# Fitting a minibinder to a cyclin-like domain

The target, a cyclin-like domain-containing protein from Bilateria, posed a problem of mixed chemistry. Its helices presented aromatic and aliphatic side chains alongside histidines and charged groups, so a binder had to cover oily surface without stranding the polar atoms nearby.

Target sequence: MAGAQEKWYFTKDQLQNSPSRKCGLDADKELAYRQQAANLIQDMGQRLQVSQLCINTAIVYMHRFYAFHSFTQFHRNAIAAAALFLAAKVEEQPRKLEYVIKVAHVCLHRGEGVNALTSEQYQEQI

Starting binder, 84 residues: SIEDIDAEDIEEFANSNSPEGFLSLLARVVAKDVIEEGLDVEDVYNDVKEAFVEFSPDEDYSKEPLEFFIEELDKYLEELKAEQ

Structure prediction before any mutation:
Amino acid sequence: MAGAQEKWYFTKDQLQNSPSRKCGLDADKELAYRQQAANLIQDMGQRLQVSQLCINTAIVYMHRFYAFHSFTQFHRNAIAAAALFLAAKVEEQPRKLEYVIKVAHVCLHRGEGVNALTSEQYQEQI
Amino acid sequence: SIEDIDAEDIEEFANSNSPEGFLSLLARVVAKDVIEEGLDVEDVYNDVKEAFVEFSPDEDYSKEPLEFFIEELDKYLEELKAEQ
């Protein structure tokens, strides 16, 4: 774990020279986007019932992706879902694409998701 | 190989500065699922479009990545069907 994980932590220099910074995104906004994507992956992974190892792998994939790509070109929510989908396959806990997308939608619409979840629970009983 | 996607392959794409490389890898993974699970391709197109569009509700986004992904997906689907 330690040897394989030495590349998933990013140096201060890598963050200061990130593609997002080069595209005009300031450091505070980039940090916020990274946190939002990580939080989304954590929430989706718990709902998909994958292991915390799988969730952590997906979070590492997201951070590595944005070391080479800009948040202004690849939306953080789409990459969060893609990273978790790929990590689940790598960790041998695969989840179907449609289920990952449905769970992402629920996580992104938490206020509406609460109302929508109640409606879906009612429909499932029927 | 498309059937032998592993952590090293994904890490290589995550470390690359090629958005096309990442989208192509993702398309290969999805194409494999379509063939191996017998998925309805039209349902998959709709799911992918939702991921590219609906996960960005407050932002205008380029359609070029979606269009590239769909082209790659169709390419890999044809390749996998030819190998059956």
């Amino acid at each position: 774990m330690a040897g394989a994980q030495e590349k998933w932590y990013f140096t201060k220099d890598q963050l200061q020279n990130s593609p997002s910074r080069k595209c005009g995104l300031d450091a505070d906004k980039e940090l916020a986007y990274r946190q939002q994507a990580a939080n989304l992956i954590q929430d989706m992974g718990q709902r998909l019932q994958v292991s915390q190892l799988c969730i952590n792998t997906a979070i590492v994939y997201m951070h590595r992706f944005y070391a080479f790509h800009s948040f202004t070109q690849f939306h953080r929510n789409a990459i969060a879902a893609a990273a978790l989908f790929l990590a689940a396959k790598v960790e041998e806990q695969p989840r179907k694409l449609e289920y990952v997308i449905k769970v992402a939608h629920v996580c992104l619409h938490r206020g509406e998701g609460v109302n929508a979840l109640t409606s879906e629970q009612y429909q499932e009983q029927i | 190989s498309i059937e032998d996607i592993d952590a090293e392959d994904i890490e290589e794409f995550a470390n690359s500065n090629s958005p096309e490389g990442f989208l192509s890898l993702l398309a290969r993974v999805v194409a494999k699922d379509v063939i191996e699970e017998g998925l309805d391709v039209e349902d998959v197109y709709n799911d992918v479009k939702e991921a590219f569009v609906e996960f960005s509700p407050d932002e205008d986004y380029s359609k070029e990545p979606l269009e590239f992904f769909i082209e790659e997906l169709d390419k890999y689907l044809e390749e996998l069907k030819a190998e059956q």

All structures and effects on binding described here were computational judgments of a modelled interface, not measurements. Each variant was built on and compared with the baseline, the best design up to that point. Changed residues always belonged to the binder.

## 1. Positions 16 and 29

Asparagine in place of Ser16, with serine in place of Val29, was predicted to weaken binding greatly. Ser16, in helix 1, had made a backbone hydrogen bond to target His69; asparagine found no lasting partner. Val29, in helix 2, had rested against target Phe85, Leu86 and Lys89, whereas serine only hydrogen-bonded to the lysine. The binder shifted, and its Glu54 gained a hydrogen bond to target His105. The new polar contacts apparently did not repay the losses, and the baseline stayed.

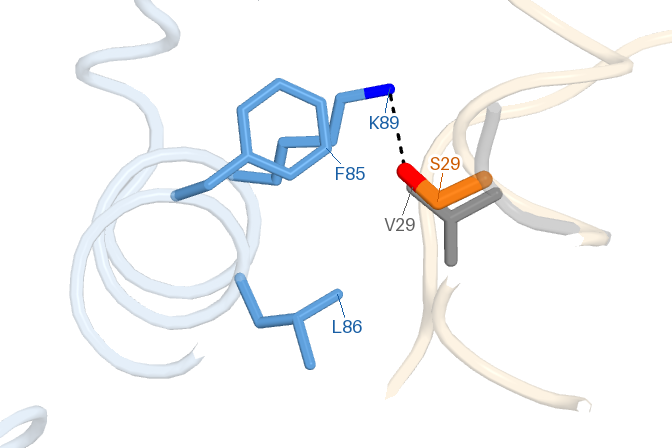
Serine in place of Val29 near target Phe85, Leu86 and Lys89, with the old side chain gray, the new one orange and target residues blue. The close-ups each come from a single predicted structure, whose polar contacts are dashed; the text goes by what most predictions agree on, which may be fewer bonds.

## 2. Positions 15, 18 and 19

With tryptophan in place of Asn15, glutamine in place of Ser18 and alanine in place of Pro19, predicted affinity decreased. Position 15, in helix 1, exchanged packing on target Phe68 for packing on Arg64. Loop position 18 only grazed target His69, before and after. Ala19, in helix 2, kept proline's contacts with target His69 and Phe74 and added a backbone hydrogen bond to the histidine. No single culprit stood out, and the set was dropped.

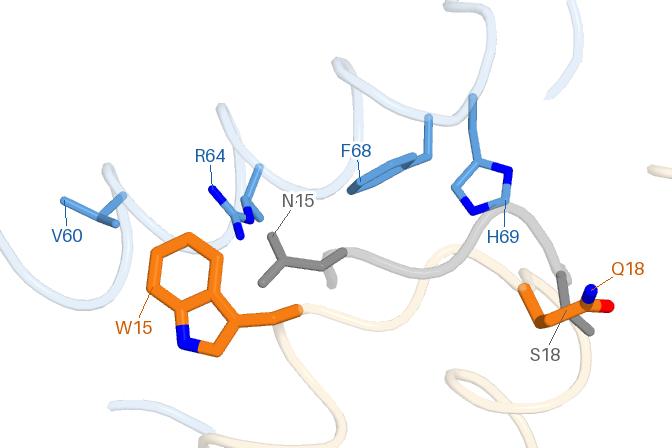
Tryptophan in place of Asn15 and glutamine in place of Ser18, with target Val60, Arg64, Phe68 and His69.

## 3. Position 54

Aspartate in place of Glu54 was predicted to be tolerated, with binding about unchanged. This helix 3 residue went from brushing target His105 to brushing His109, while binder Phe55 lost contact with target Ile101. Shortening so loosely engaged an acid seemed to matter little, and glutamate remained.

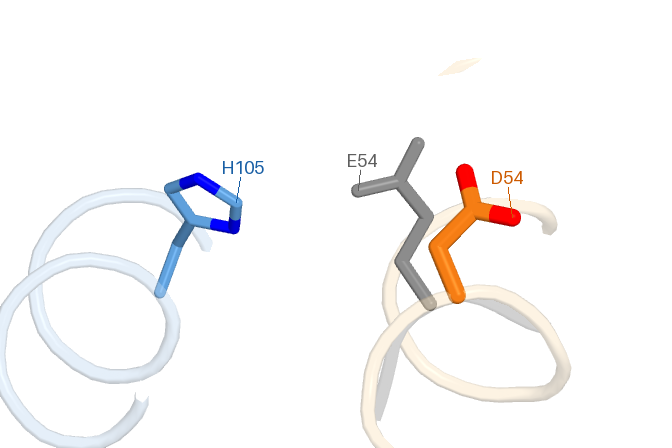
Aspartate in place of Glu54, with target His105.

## 4. Positions 11 and 26

Methionine in place of Glu11 and glycine in place of Leu26 were together predicted to be severely damaging. The complex could no longer be modelled reliably. Glu11, in helix 1, had hardly reached target Tyr61, but Leu26, in helix 2, had covered target Ala82, Phe85 and Leu86. Glycine removes that hydrophobic side chain and tends to destabilize helices, making it the likelier cause. Both changes were discarded.

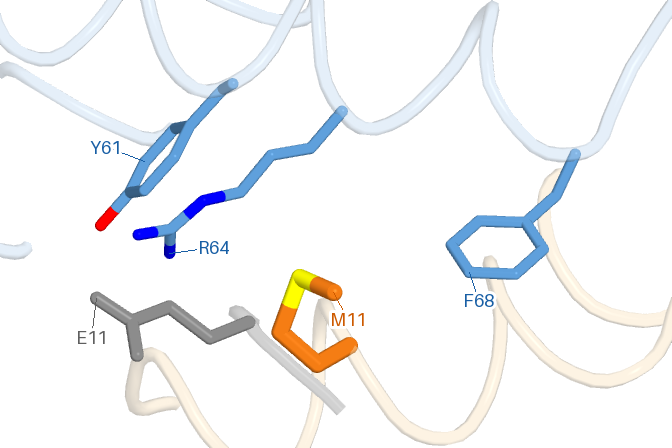
Methionine in place of Glu11, with target Tyr61, Arg64 and Phe68.

## 5. Positions 13, 33 and 50

Predicted binding was far weaker with tryptophan in place of Phe13, leucine in place of Asp33 and alanine in place of Glu50. No dependable binding arrangement emerged. Phe13, in helix 1, had made no regular target contact, whereas Asp33, in helix 2, had formed a salt bridge with target Lys89, and Glu50, in helix 3, had lain against target Ile101. Leucine cannot pair with a charge, though the larger ring at 13 might also have disturbed the binder's fold. The baseline stood.

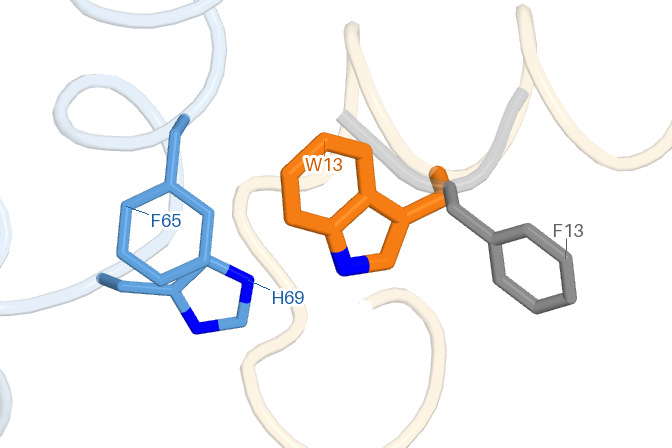
Tryptophan in place of Phe13, with the variant laid onto the earlier design's pose beside target Phe65 and His69.

## 6. Positions 33 and 50

Glutamate in place of Asp33, with leucine in place of Glu50, was predicted to be harmful. The longer acid preserved the salt bridge to target Lys89, reached Lys96 and Leu97, and hydrogen-bonded to the Leu97 backbone. Leu50, despite being hydrophobic, lost the contact with target Ile101. That loss may have outweighed the gains, but neither change was tested alone, and neither was kept.

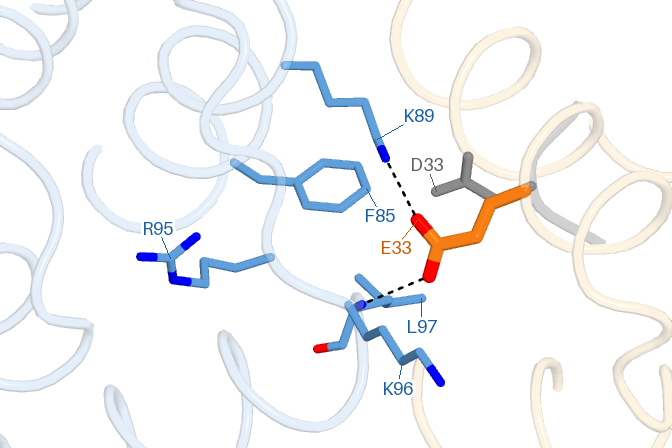
Glutamate in place of Asp33, with target Phe85, Lys89, Arg95, Lys96 and Leu97.

## 7. Position 55

Tyrosine in place of Phe55 decreased predicted affinity. In helix 3, phenylalanine had nestled among target Asn77, Ala78, Ala81, Ile101, Ala104 and Leu108, its backbone hydrogen-bonding to His75 and Asn77. Tyrosine lost Ala81, Ile101 and the hydrogen bond to Asn77. This largely nonpolar pocket probably accommodated the added hydroxyl poorly, and phenylalanine stayed.

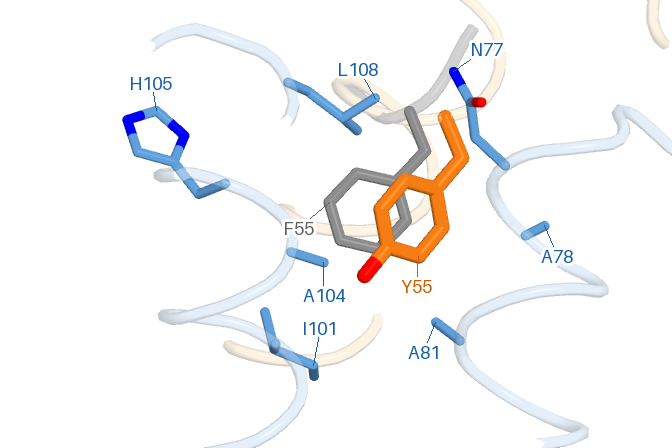
Tyrosine in place of Phe55, with target Asn77, Ala78, Ala81, Ile101, Ala104, His105 and Leu108.

## 8. Positions 19 and 23

Alanine in place of Pro19, with phenylalanine in place of Leu23, was predicted to strengthen binding. Both helix 2 positions still packed on target Phe74, although position 19 let go of His69. Binder Glu54 gained packing on target His109, while binder Phe55 and Ser56 lost target Ile101 and His75, respectively. An aromatic ring at 23 may have suited target Phe74 better, but the contacts did not clearly explain the gain. This variant became the baseline.

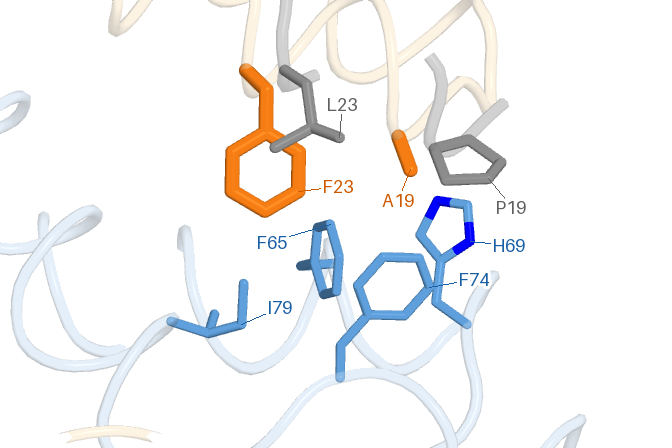
Alanine in place of Pro19 and phenylalanine in place of Leu23, with target Phe65, His69, Phe74 and Ile79.

## 9. Positions 29, 37 and 54

Predicted affinity decreased sharply with threonine in place of Val29, arginine in place of Glu37 and arginine in place of Glu54. Threonine kept valine's contacts but brought a hydroxyl to a mostly oily patch. Glu37, in helix 2, had skimmed target Lys96; arginine gained a salt bridge to target Glu98 while pressing its positive charge close to that lysine. Arg54 retained target His105 but lost glutamate's hydrogen bond and packing with His109. Charge repulsion plausibly contributed, and all three changes were rejected.

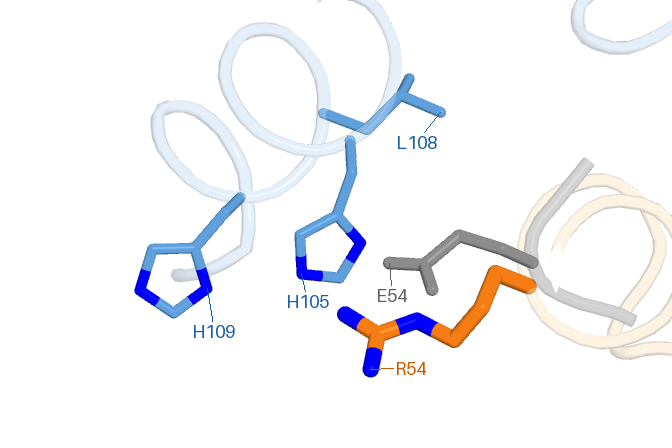
Arginine in place of Glu54, with target His105, Leu108 and His109.

## 10. Position 57

Aspartate in place of Pro57 was predicted to be advantageous. This loop position withdrew from packing on target His75 to a glancing contact. Elsewhere, backbone hydrogen bonds formed from binder Ala19 to target His69 and from binder Phe55 to target Asn77. Binder Glu11 lost a salt bridge to target Arg64, and binder Glu54 its packing on target His109. The benefit was perhaps indirect, since removing proline's ring frees the backbone to settle differently. Asp57 was carried forward.

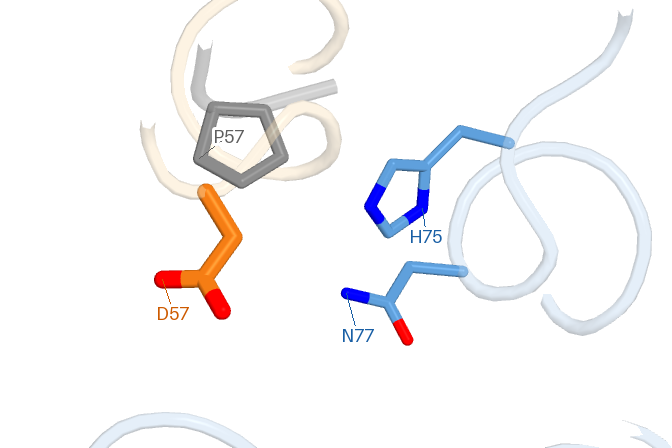
Aspartate in place of Pro57, with target His75 and Asn77.

## 11. Positions 55 and 61

Predicted binding was weaker with isoleucine in place of Phe55 and threonine in place of Tyr61. Isoleucine lost target Ala81 and the backbone hydrogen bond to His75. The binder's Tyr61, in a loop, had stretched along target Thr72, Gln73, Phe74 and His75 and hydrogen-bonded to the Phe71 backbone; threonine reached only His75. Although binder Ser56 regained target His75, the smaller side chains seemed to cover too little surface. Both aromatic residues were retained.

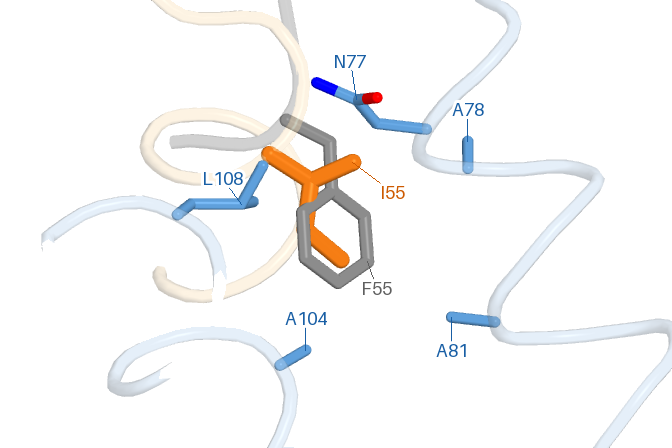
Isoleucine in place of Phe55, with target Asn77, Ala78, Ala81, Ala104 and Leu108.

## 12. Positions 19, 26 and 37

Combining leucine in place of Ala19, glutamate in place of Leu26 and arginine in place of Glu37 was predicted to be very harmful. The model could not place the binder with confidence. Glu26 would have pushed a charge against target Ala82, Phe85 and Leu86, an expensive place to shed water. Leu19 might also have crowded alanine's site by target Phe65, His69 and Phe74, and Arg37 might have repelled target Lys96. The baseline was unchanged.

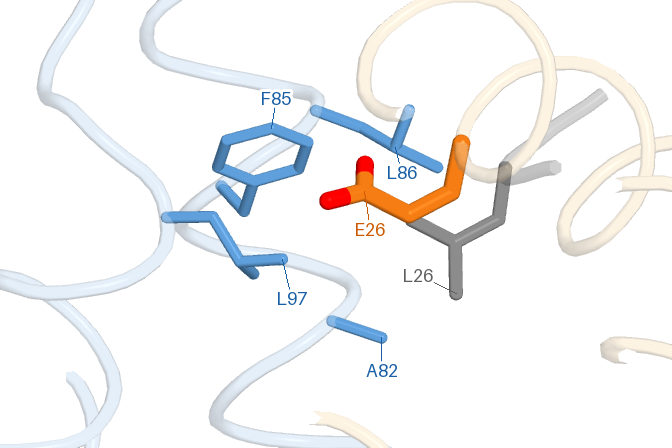
Glutamate in place of Leu26, with the variant laid onto the earlier design's pose beside target Ala82, Phe85, Leu86 and Leu97.

## 13. Positions 2, 19 and 59

Glutamine in place of Ile2, leucine in place of Ala19 and lysine in place of Glu59 greatly decreased predicted affinity. Position 2, near the chain's start, had no stable target partner either way. Leu19 kept target Phe74 but lost Phe65 and the backbone hydrogen bond to His69. Loop residue Glu59 had hydrogen-bonded to target His75 and formed a salt bridge with Arg76; lysine did neither. Binder Tyr61 also lost its hydrogen bond to target Phe71. Bulk at 19 and charge reversal at 59 were both credible causes, and nothing was kept.

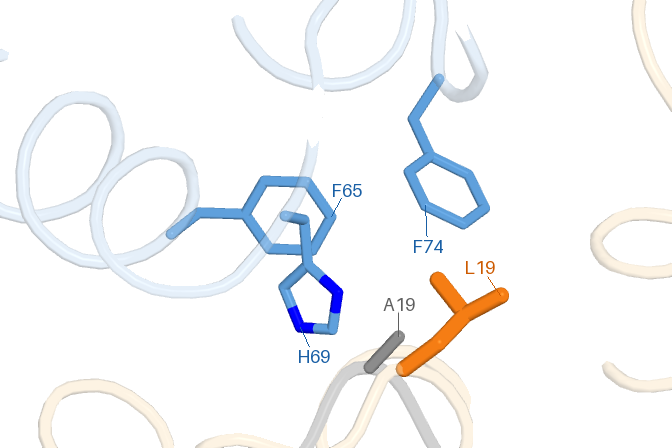
Leucine in place of Ala19, with target Phe65, His69 and Phe74.

## 14. Position 61

Lysine in place of the binder's Tyr61 was predicted to weaken binding drastically. The packing along target Thr72 to His75 and the hydrogen bond to the Phe71 backbone gave way to a faint touch on Gln73. As the only change, it suggested that this target loop needed tyrosine's broad ring and hydroxyl, which a flexible cation could not imitate. Tyrosine stayed.

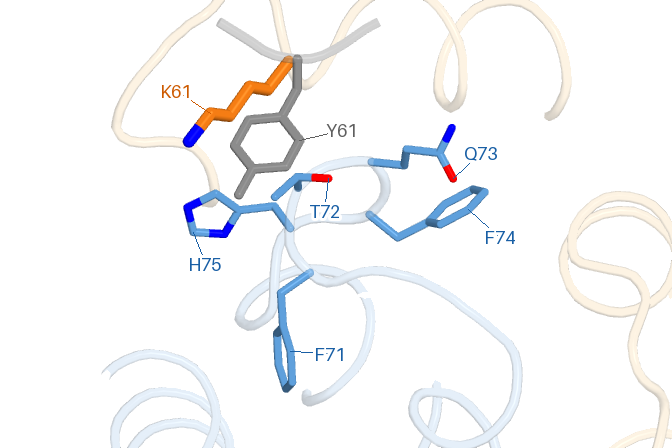
Lysine in place of binder Tyr61, with target Phe71, Thr72, Gln73, Phe74 and His75.

## 15. Positions 11, 17 and 29

With aspartate in place of Glu11, glycine in place of Asn17 and alanine in place of Val29, predicted affinity increased. Asp11 formed a salt bridge with target Arg64, which the baseline's glutamate no longer held. Gly17, in a loop, traded packing on target Phe68 for a backbone hydrogen bond to His69, perhaps through glycine's flexibility. Ala29 touched only target Lys89, while binder Phe23 gained target Ile79. Valine's packing on target Phe85 and Leu86 was thus dispensable in this combination, and all three changes entered the baseline.

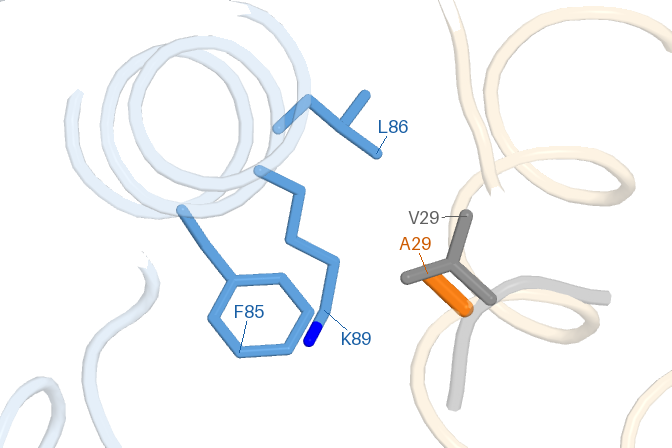
Alanine in place of Val29, with target Phe85, Leu86 and Lys89.

## 16. Positions 7 and 14

Arginine in place of Ala7 and leucine in place of Ala14 were jointly predicted to be helpful. Both helix 1 alanines had fallen just short of firm contact. Arg7 packed on target Val90 and formed a salt bridge with Glu91, while Leu14 settled against target Tyr61, Arg64 and Phe65. Binder Ile5 also gained target Val90, though binder Ala19 lost its hydrogen bond to target His69. The longer side chains probably filled gaps with matching chemistry, and both were adopted.

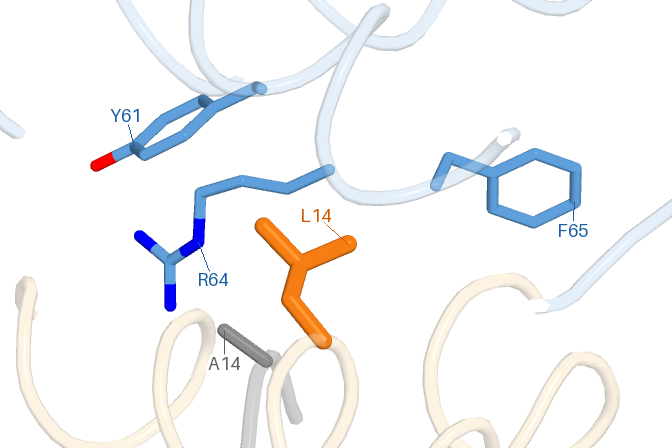
Leucine in place of Ala14, with target Tyr61, Arg64 and Phe65.

## 17. Positions 21 and 61

Alanine in place of Gly21, with lysine in place of the binder's Tyr61, was predicted to be damaging. Position 21, in helix 2, stayed off the target. Lys61 gave up tyrosine's hold on target Phe71, Thr72, Gln73 and His75, and binder Ile5 lost target Leu86, Lys89 and Val90. New hydrogen bonds from binder Ala19 to target His69 and binder Asp57 to target His75 apparently could not compensate. Given variant 14, lysine was the probable cause, and the baseline held.

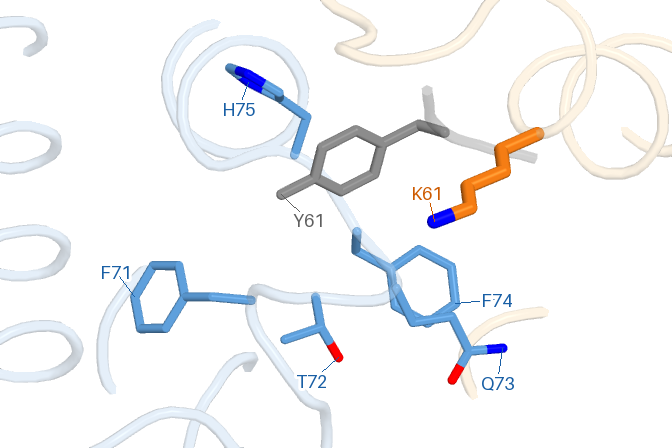
Lysine in place of binder Tyr61, beside the target loop of Phe71, Thr72, Gln73, Phe74 and His75.

## The resulting design

The best design was variant 16, carrying Arg7, Asp11, Leu14, Gly17, Ala19, Phe23, Ala29 and Asp57. Its interface was modelled with confidence, and its predicted binding was far stronger than that of the starting binder.

Final sequence: SIEDIDREDIDEFLNSGSAEGFFSLLARAVAKDVIEEGLDVEDVYNDVKEAFVEFSDDEDYSKEPLEFFIEELDKYLEELKAEQ

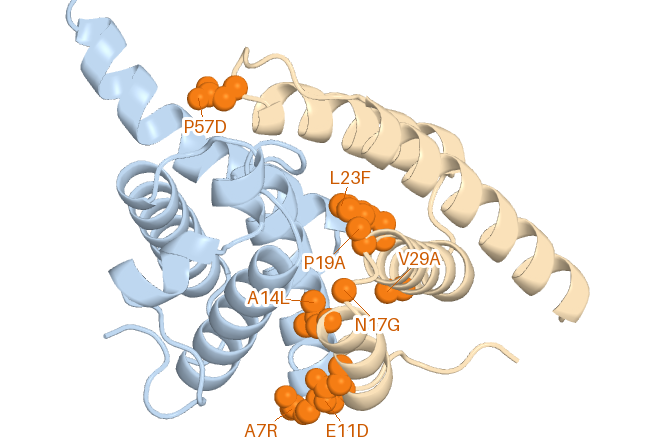
The whole final complex, with the target pale blue, the binder pale orange and side chains that differ from the start as orange spheres.

## What the predictions favored

The predictions favored a hydrophobic face, with binder Ile10, Leu14, Phe22, Phe23, Leu26 and Val30 covering the target surface around Tyr61, Phe65, Phe74, Ala82, Phe85 and Leu86. Single changes supported two aromatic anchors on the binder: phenylalanine at 55, in the pocket by target Ala78, Ala81, Ala104 and Leu108, and tyrosine at 61, along the target's Phe71 to His75 loop.

Around these, the favored design paired binder Arg7 with target Glu91, binder Asp11 with target Arg64, binder Asp33 with target Lys89, and binder Glu54 with target His105 and His109. It had alanine at 19 and 29, and glycine at 17 and aspartate at 57 in its loops.

The clearest things to avoid were tyrosine at 55 and lysine at 61. On evidence from combined changes only, the predictions also disfavored glycine or a charge at 26, leucine at 19, a hydroxyl at 29, loss of the acids at 33 and 50, and positive charges at 37, 54 and 59.